# Designing a minibinder against a DUF559 domain-containing protein

Target, a DUF559 domain-containing protein from Pyramidobacter: MLKNDFAKSISKNTDESFELEFAFAAPERRWRADIAFPRVKVAVEIDGGTWTLGRHNRPGSVLKDMEKGNGYATRGWLVFHAPWEWIEDGEKVSELKEAVCKAIEKRQIEIFYGLGR

Starting minibinder: GIEELKGANGKGIFAAYVPKEKKALIAIGKRQVSKEKTKETLEEILSKYPAKEIIVEVLHKGVPTLLESDDPEEIIKNVLEVMEELDEEDKQ

A model of the two together, with the target as the first chain:
Amino acid sequence: MLKNDFAKSISKNTDESFELEFAFAAPERRWRADIAFPRVKVAVEIDGGTWTLGRHNRPGSVLKDMEKGNGYATRGWLVFHAPWEWIEDGEKVSELKEAVCKAIEKRQIEIFYGLGR
Amino acid sequence: GIEELKGANGKGIFAAYVPKEKKALIAIGKRQVSKEKTKETLEEILSKYPAKEIIVEVLHKGVPTLLESDDPEEIIKNVLEVMEELDEEDKQ
């Protein structure tokens, strides 16, 4: 729904393909990116919209998030994080789109330079 | 070194020139720029920067098509043909 529309908008503005619920660490781990642009290794993680008192108040949940973050880092992914509230906010979604598009474009150019060598 | 051609860059077109190798590098986002604007931009770049190797990437929905030539007229023709083919593919 909104997640798909957000990803489609970025795809159109960068001409990059995307996947939802992408398994960036298969088969080693079951981690999934909410939105992924796999060719350029850019991901957007959208929080489930329940930002309660404090972040994750359970230590196990925080540690799992750290492991996943390291999993992205060791695989060369650039990851953006946003709460659901931002995706529904026109101004904040526009700022996020711009930032993600710029990151994608930078990586597209890097890949192209590698092919032009 | 590589020189980014800032004056020729618009939305959907990235261009660079490697003077030592006389190599022009142009990347095009198929859905971001028209064939007409592409033609104009390629003509402008290739008339200003003498190149013995011209590499153009046409990116469409994450799939790059790479074209190479040493002849500006040939590469422009081939790029526009690829863009036309992609237009036809999008209609189906």

All structures and outcomes here come from computer prediction, not laboratory measurement.

## Mutant 1

L59Q changes a leucine on the binder's third strand that rests against the target's D15 and Q108. Predicted affinity falls sharply. No reliable bound arrangement emerges, suggesting that this position needs a nonpolar side chain despite its polar neighbours. The starting design remains the baseline, which is replaced only when a mutant improves on it.

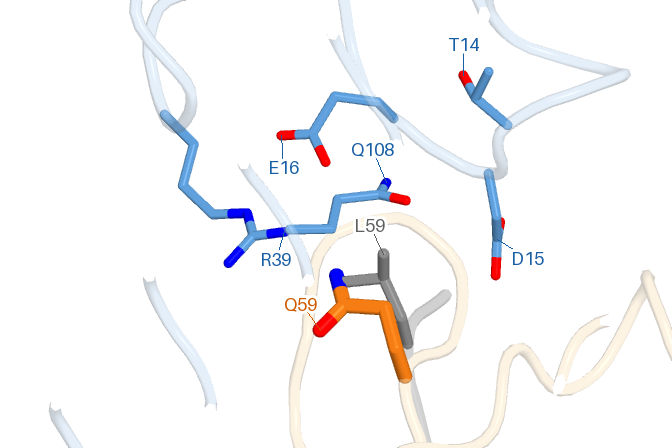
L59Q near target D15 and Q108, with the old side chain gray, the new one orange and target residues blue. Each close-up shows one of several predicted models, with close polar atoms joined by dashes; the discussion ignores those that don't recur across predictions.

## Mutant 2

I13K alters a first-strand residue with no lasting target contact. The change is predicted to be harmless. The lysine also stays clear of the target, and new contacts elsewhere (binder F14 with target F112, binder G62 with target R39) bring no net gain. The baseline stands.

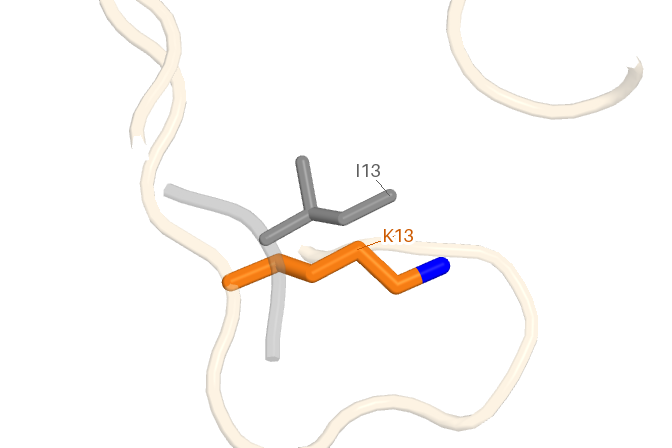
I13K, with no target residue close enough to draw.

## Mutant 3

L25T replaces a second-strand leucine lying against the target's helical residues F112 and Y113. The mutant is expected to be a weaker binder. Its placement becomes uncertain, probably because the shorter, polar threonine covers these aromatic rings poorly.

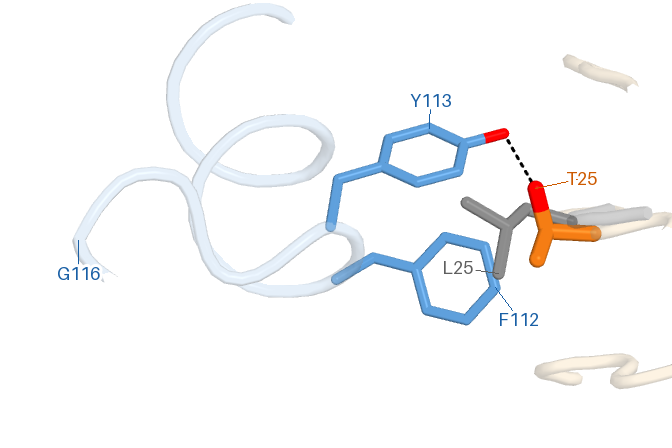
L25T beside target F112, Y113 and G116.

## Mutant 4

A27L enlarges a second-strand alanine that touches only the target's F112. Predicted affinity rises. Leucine keeps that contact and also reaches the target's Q108 and I109, apparently filling space along the helix that a methyl group leaves empty. This becomes the baseline.

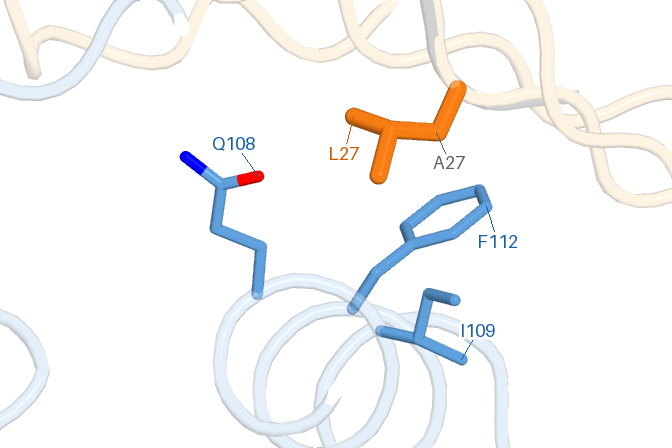
A27L beside target Q108, I109 and F112.

## Mutant 5

In K30Y+L59H, the loop residue K30 starts out hydrogen-bonded through its backbone to the target's D15, while L59 touches the target's D15 and Q108. The pair is predicted to be very harmful. The model finds no convincing complex. Losing L59 is a plausible cause, given mutant 1, but this pair cannot separate the two effects.

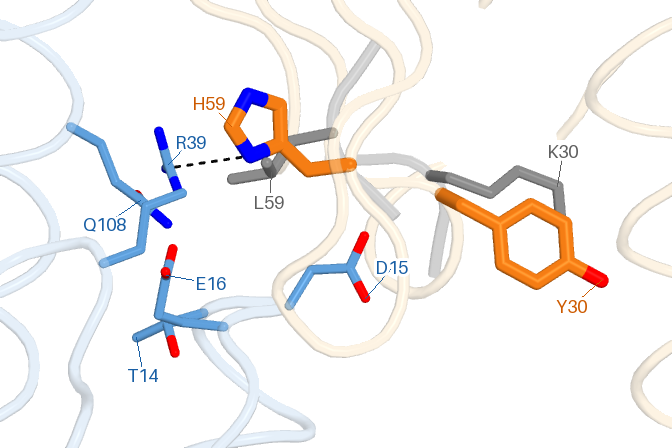
L59H and K30Y near target T14, D15 and Q108.

## Mutant 6

L25V shortens the leucine that contacts the target's F112 and Y113. Predicted affinity drops steeply. Valine reaches only F112, and binder F14 also loses target Y113. Since valine is nonpolar, greasiness alone seems insufficient: like threonine, it is short and branches close to the backbone.

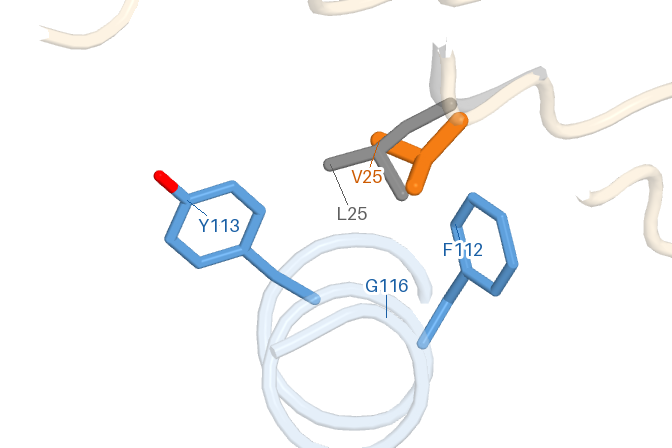
L25V beside target F112, Y113 and G116.

## Mutant 7

A16V+R31H changes two sites. On the first strand, A16 grazes the target's Y113. In a loop, R31 hydrogen-bonds to the target's S11 and forms a salt bridge with its D15. A weaker binder is expected.

Valine makes no stable contact, and histidine hydrogen-bonds to D15 but loses S11 and the salt bridge. Binder Q32 gains hydrogen bonds, while F14, Q32 and K61 each lose a contact. Either change could be responsible.

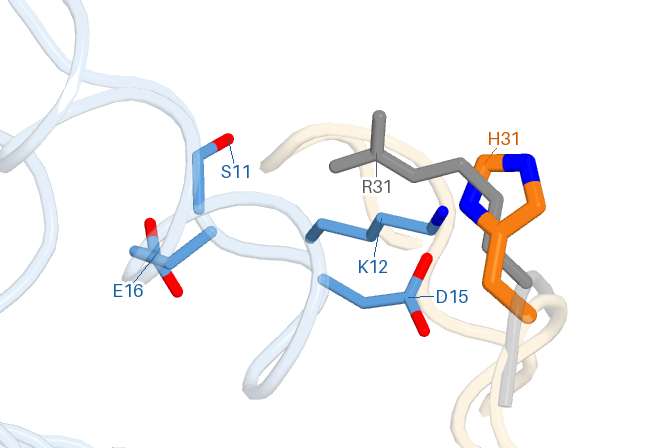
R31H near target S11, K12 and D15.

## Mutant 8

F14I removes a first-strand aromatic ring that sits against the target's I109 and Y113. Predicted affinity falls. Isoleucine holds only I109, which suggests that the broad ring spans more of the helix than a compact aliphatic group can.

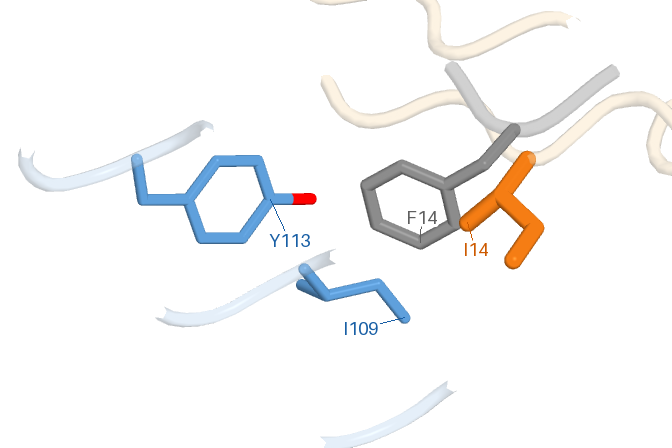
F14I beside target I109 and Y113.

## Mutant 9

A16L puts a larger residue where alanine just brushes the target's Y113. The change is predicted to be harmful. Leucine does settle against Y113, but binder F14 loses its contact with that ring. The extra bulk may simply crowd a neighbour.

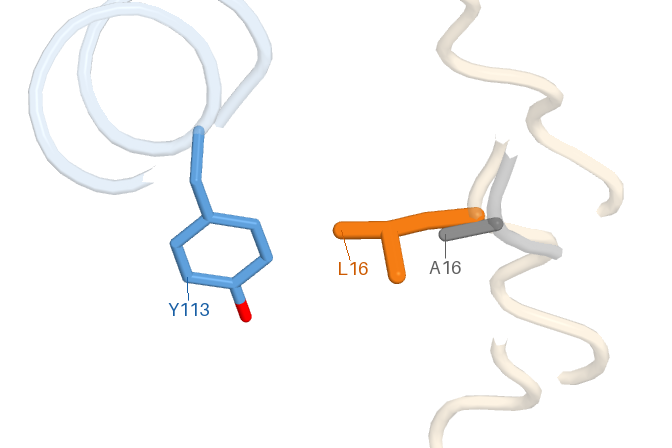
A16L beside target Y113.

## Mutant 10

F14M+L66V alters F14, which touches the target's I109 and Y113, and fourth-strand L66, which now touches the target's F112. The mutant is expected to be a much weaker binder. Methionine keeps only I109, and valine no longer engages the target. Both changes reduce coverage of the helix, though their shares of the loss are unknown.

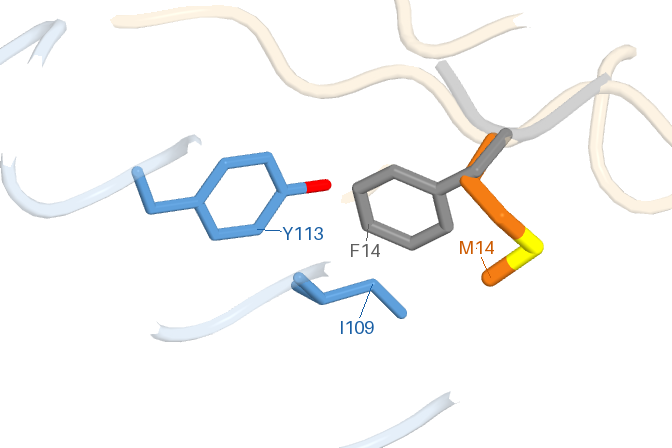
F14M beside target I109 and Y113.

## Mutant 11

K23A truncates a second-strand lysine that hydrogen-bonds to the backbone of the target's G116. Predicted affinity falls greatly, and no dependable binding mode remains. Exposed carbonyls at the end of a helix suit a positively charged donor, so the lysine may anchor this edge of the interface.

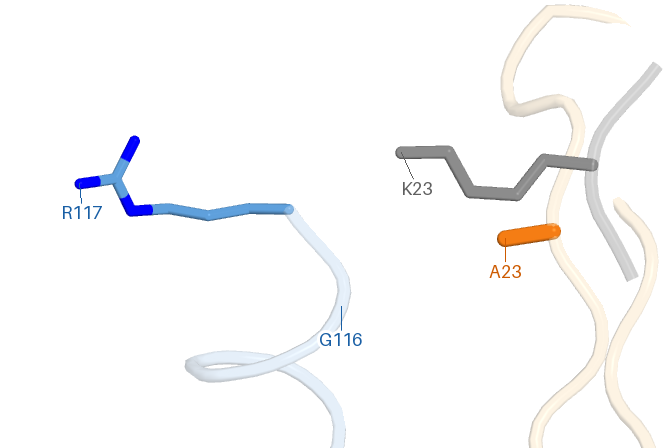
K23A, overlaid on the baseline's pose, near target G116 and R117.

## Mutant 12

G29R adds a side chain on the second strand, where glycine makes only glancing contact with the target's D15. The change is predicted to be helpful. Arginine lies against the target's T14 and E105, forms a salt bridge with E105 and hydrogen-bonds to Q108. Nearby, binder Q32 gives up target T14 and gains a hydrogen bond to the backbone of target K12.

Arginine's length and charge probably let it link the target's two contact segments. The baseline now carries A27L+G29R.

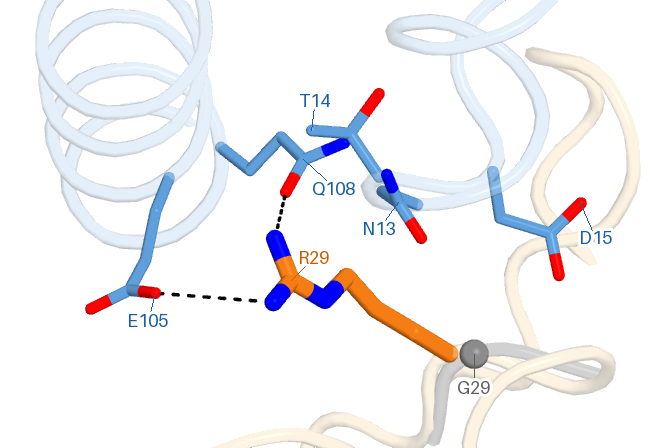
G29R among target T14, D15, E105 and Q108.

## Mutant 13

L27I swaps in an isomer of the leucine touching the target's Q108, I109 and F112. Predicted affinity is essentially unchanged. Isoleucine loses Q108 but keeps the two hydrophobic partners, so covering those seems to matter more than exact shape. Leucine stays.

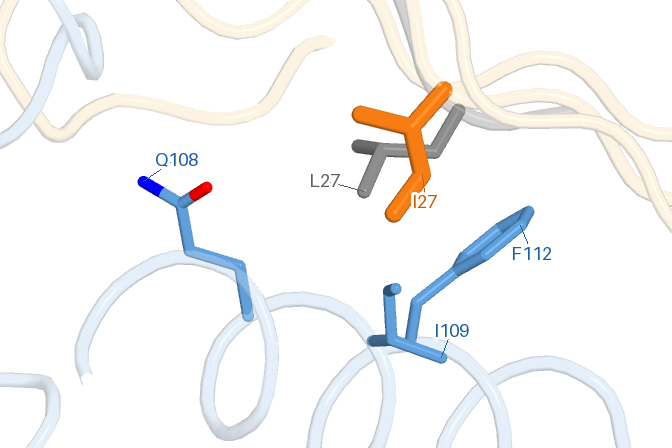
L27I beside target Q108, I109 and F112.

## Mutant 14

L59H, this time alone, replaces the leucine against the target's D15 and Q108. A far weaker binder is expected. Again the complex cannot be placed reliably, perhaps because a polar ring fits poorly here. This change could account for mutant 5 without any effect of K30Y.

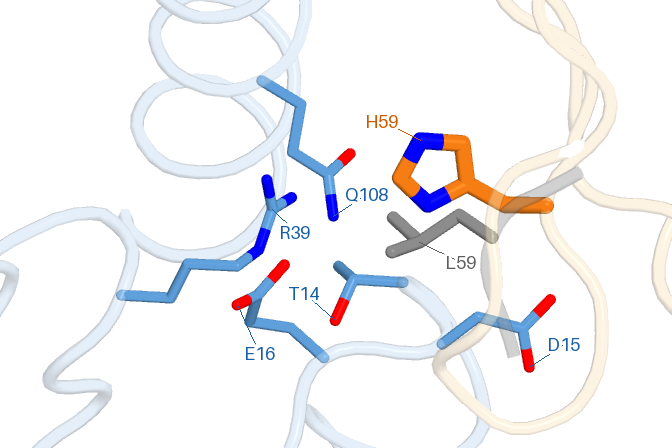
L59H near target D15, R39 and Q108.

## Mutant 15

F14V+E57K changes F14, now against the target's E105 and I109, and third-strand E57, which touches the target's F112. Predicted affinity declines sharply.

Valine keeps only I109. Lysine still touches F112, but binder I55 and L66 both lose it. New polar contacts, from binder K11 to target E105 and binder Q32 to target N13, do not compensate. Reduced packing is a likely cause, though neither change is isolated.

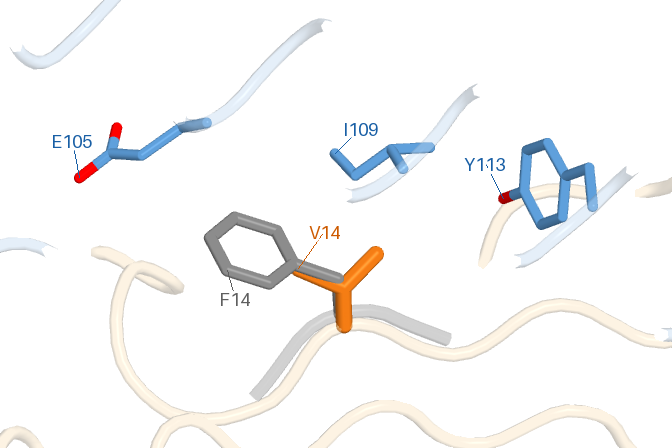
F14V near target E105, I109 and Y113.

## Mutant 16

L59P introduces proline in place of the strand leucine that contacts the target's D15 and Q108. It is predicted to be severely harmful, leaving no trustworthy model of the complex. Proline lacks both leucine's reach and a backbone NH, so it may disturb the sheet as well as the interface.

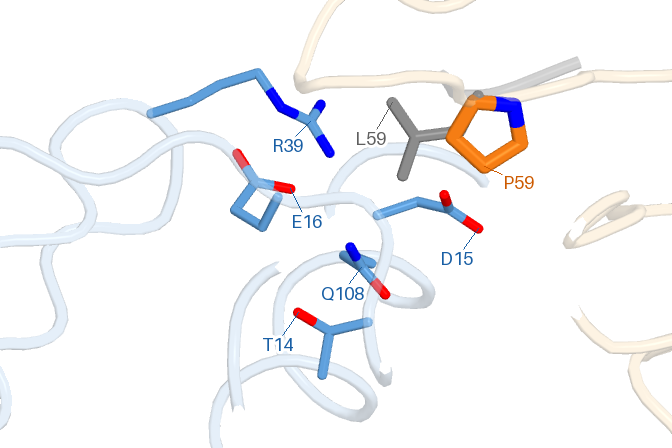
L59P near target D15, R39 and Q108.

## Mutant 17

Q32L+D71N changes two loop residues. Q32 touches the target's N13 and hydrogen-bonds to its K12 backbone, while D71 has no regular target contact. The mutant is expected to be a stronger binder.

Leucine lies against the target's N13 and T14, and N71 stays out of contact. Binder H60 now touches and hydrogen-bonds to target D15. Binder R31 comes to rest on target K12, losing its S11 hydrogen bonds and D15 salt bridge, which therefore appear dispensable. Location makes Q32L the likelier contributor, but neither change is tested alone. Both join the baseline.

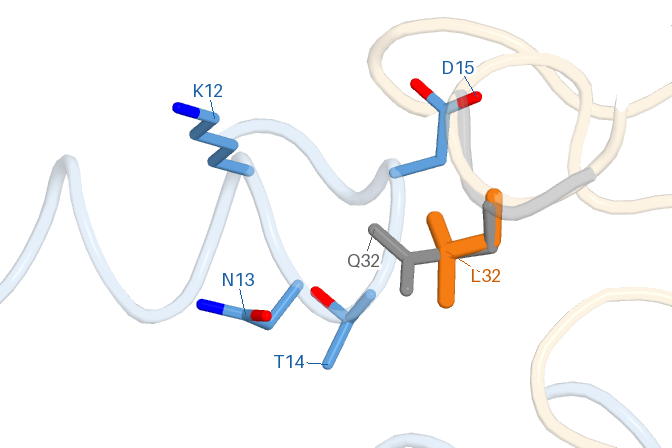
Q32L near target K12, N13, T14 and D15.

## Mutant 18

E57D shortens the glutamate beside the target's F112. Predicted affinity holds steady. Aspartate keeps both the contact and the negative charge, so the extra methylene seems unimportant. The baseline retains glutamate.

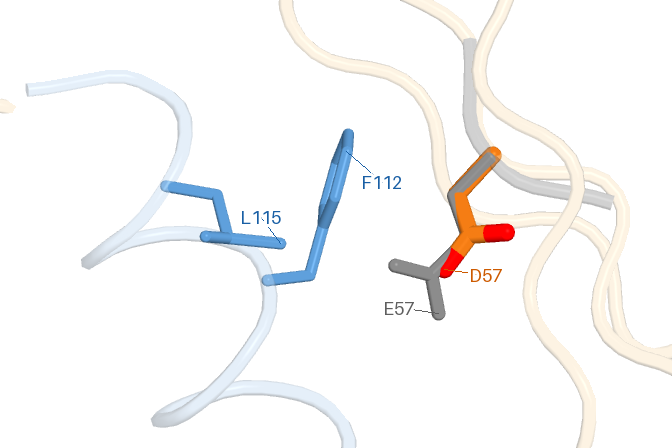
E57D beside target F112 and L115.

## Mutant 19

K23L+L59K replaces the lysine bonded to the target's G116 backbone and the leucine now touching only the target's Q108. A large fall in affinity is predicted, with no credible bound arrangement. Leucine cannot supply the side-chain hydrogen bond, and lysine brings charge to an apparently nonpolar position. Either might be enough.

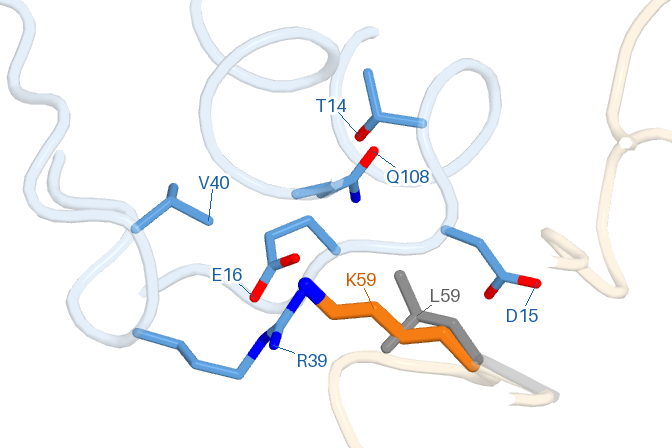
L59K, overlaid on the baseline's pose, near target D15, R39 and Q108.

## What the predictions favor

The best design is mutant 17, carrying A27L+G29R+Q32L+D71N. Its interface is modelled with confidence, and it is expected to bind much more strongly than the starting design.

Its sequence: GIEELKGANGKGIFAAYVPKEKKALILIRKRLVSKEKTKETLEEILSKYPAKEIIVEVLHKGVPTLLESDNPEEIIKNVLEVMEELDEEDKQ

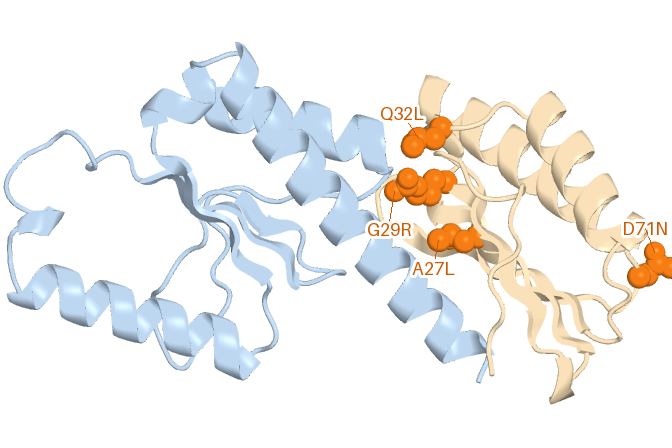
The final complex, with the target pale blue, the binder pale orange and the changed side chains as orange spheres.

The predictions favor broad nonpolar coverage of the target helix bearing I109, F112 and Y113. On the binder, that means phenylalanine at 14, leucine at 25 and leucine or isoleucine at 27, with a small alanine at 16. Leucine at 59, against the target's Q108, tolerates none of the replacements tried. Position 57 accepts either acidic residue.

Around this core, the predictions favor long, positively charged side chains: binder K23 for the target's G116 backbone and binder R29 for its E105 and Q108. The backbones of binder residues 30, 31, 61 and 62 hydrogen-bond with the target's D15. Leucine at 32 appears to suit the target's N13 and T14, although that evidence is shared with D71N.

The changes to avoid are polar residues or proline at binder position 59, short branched residues at 25, loss of the ring at 14, extra bulk at 16 and removal of the lysine at 23.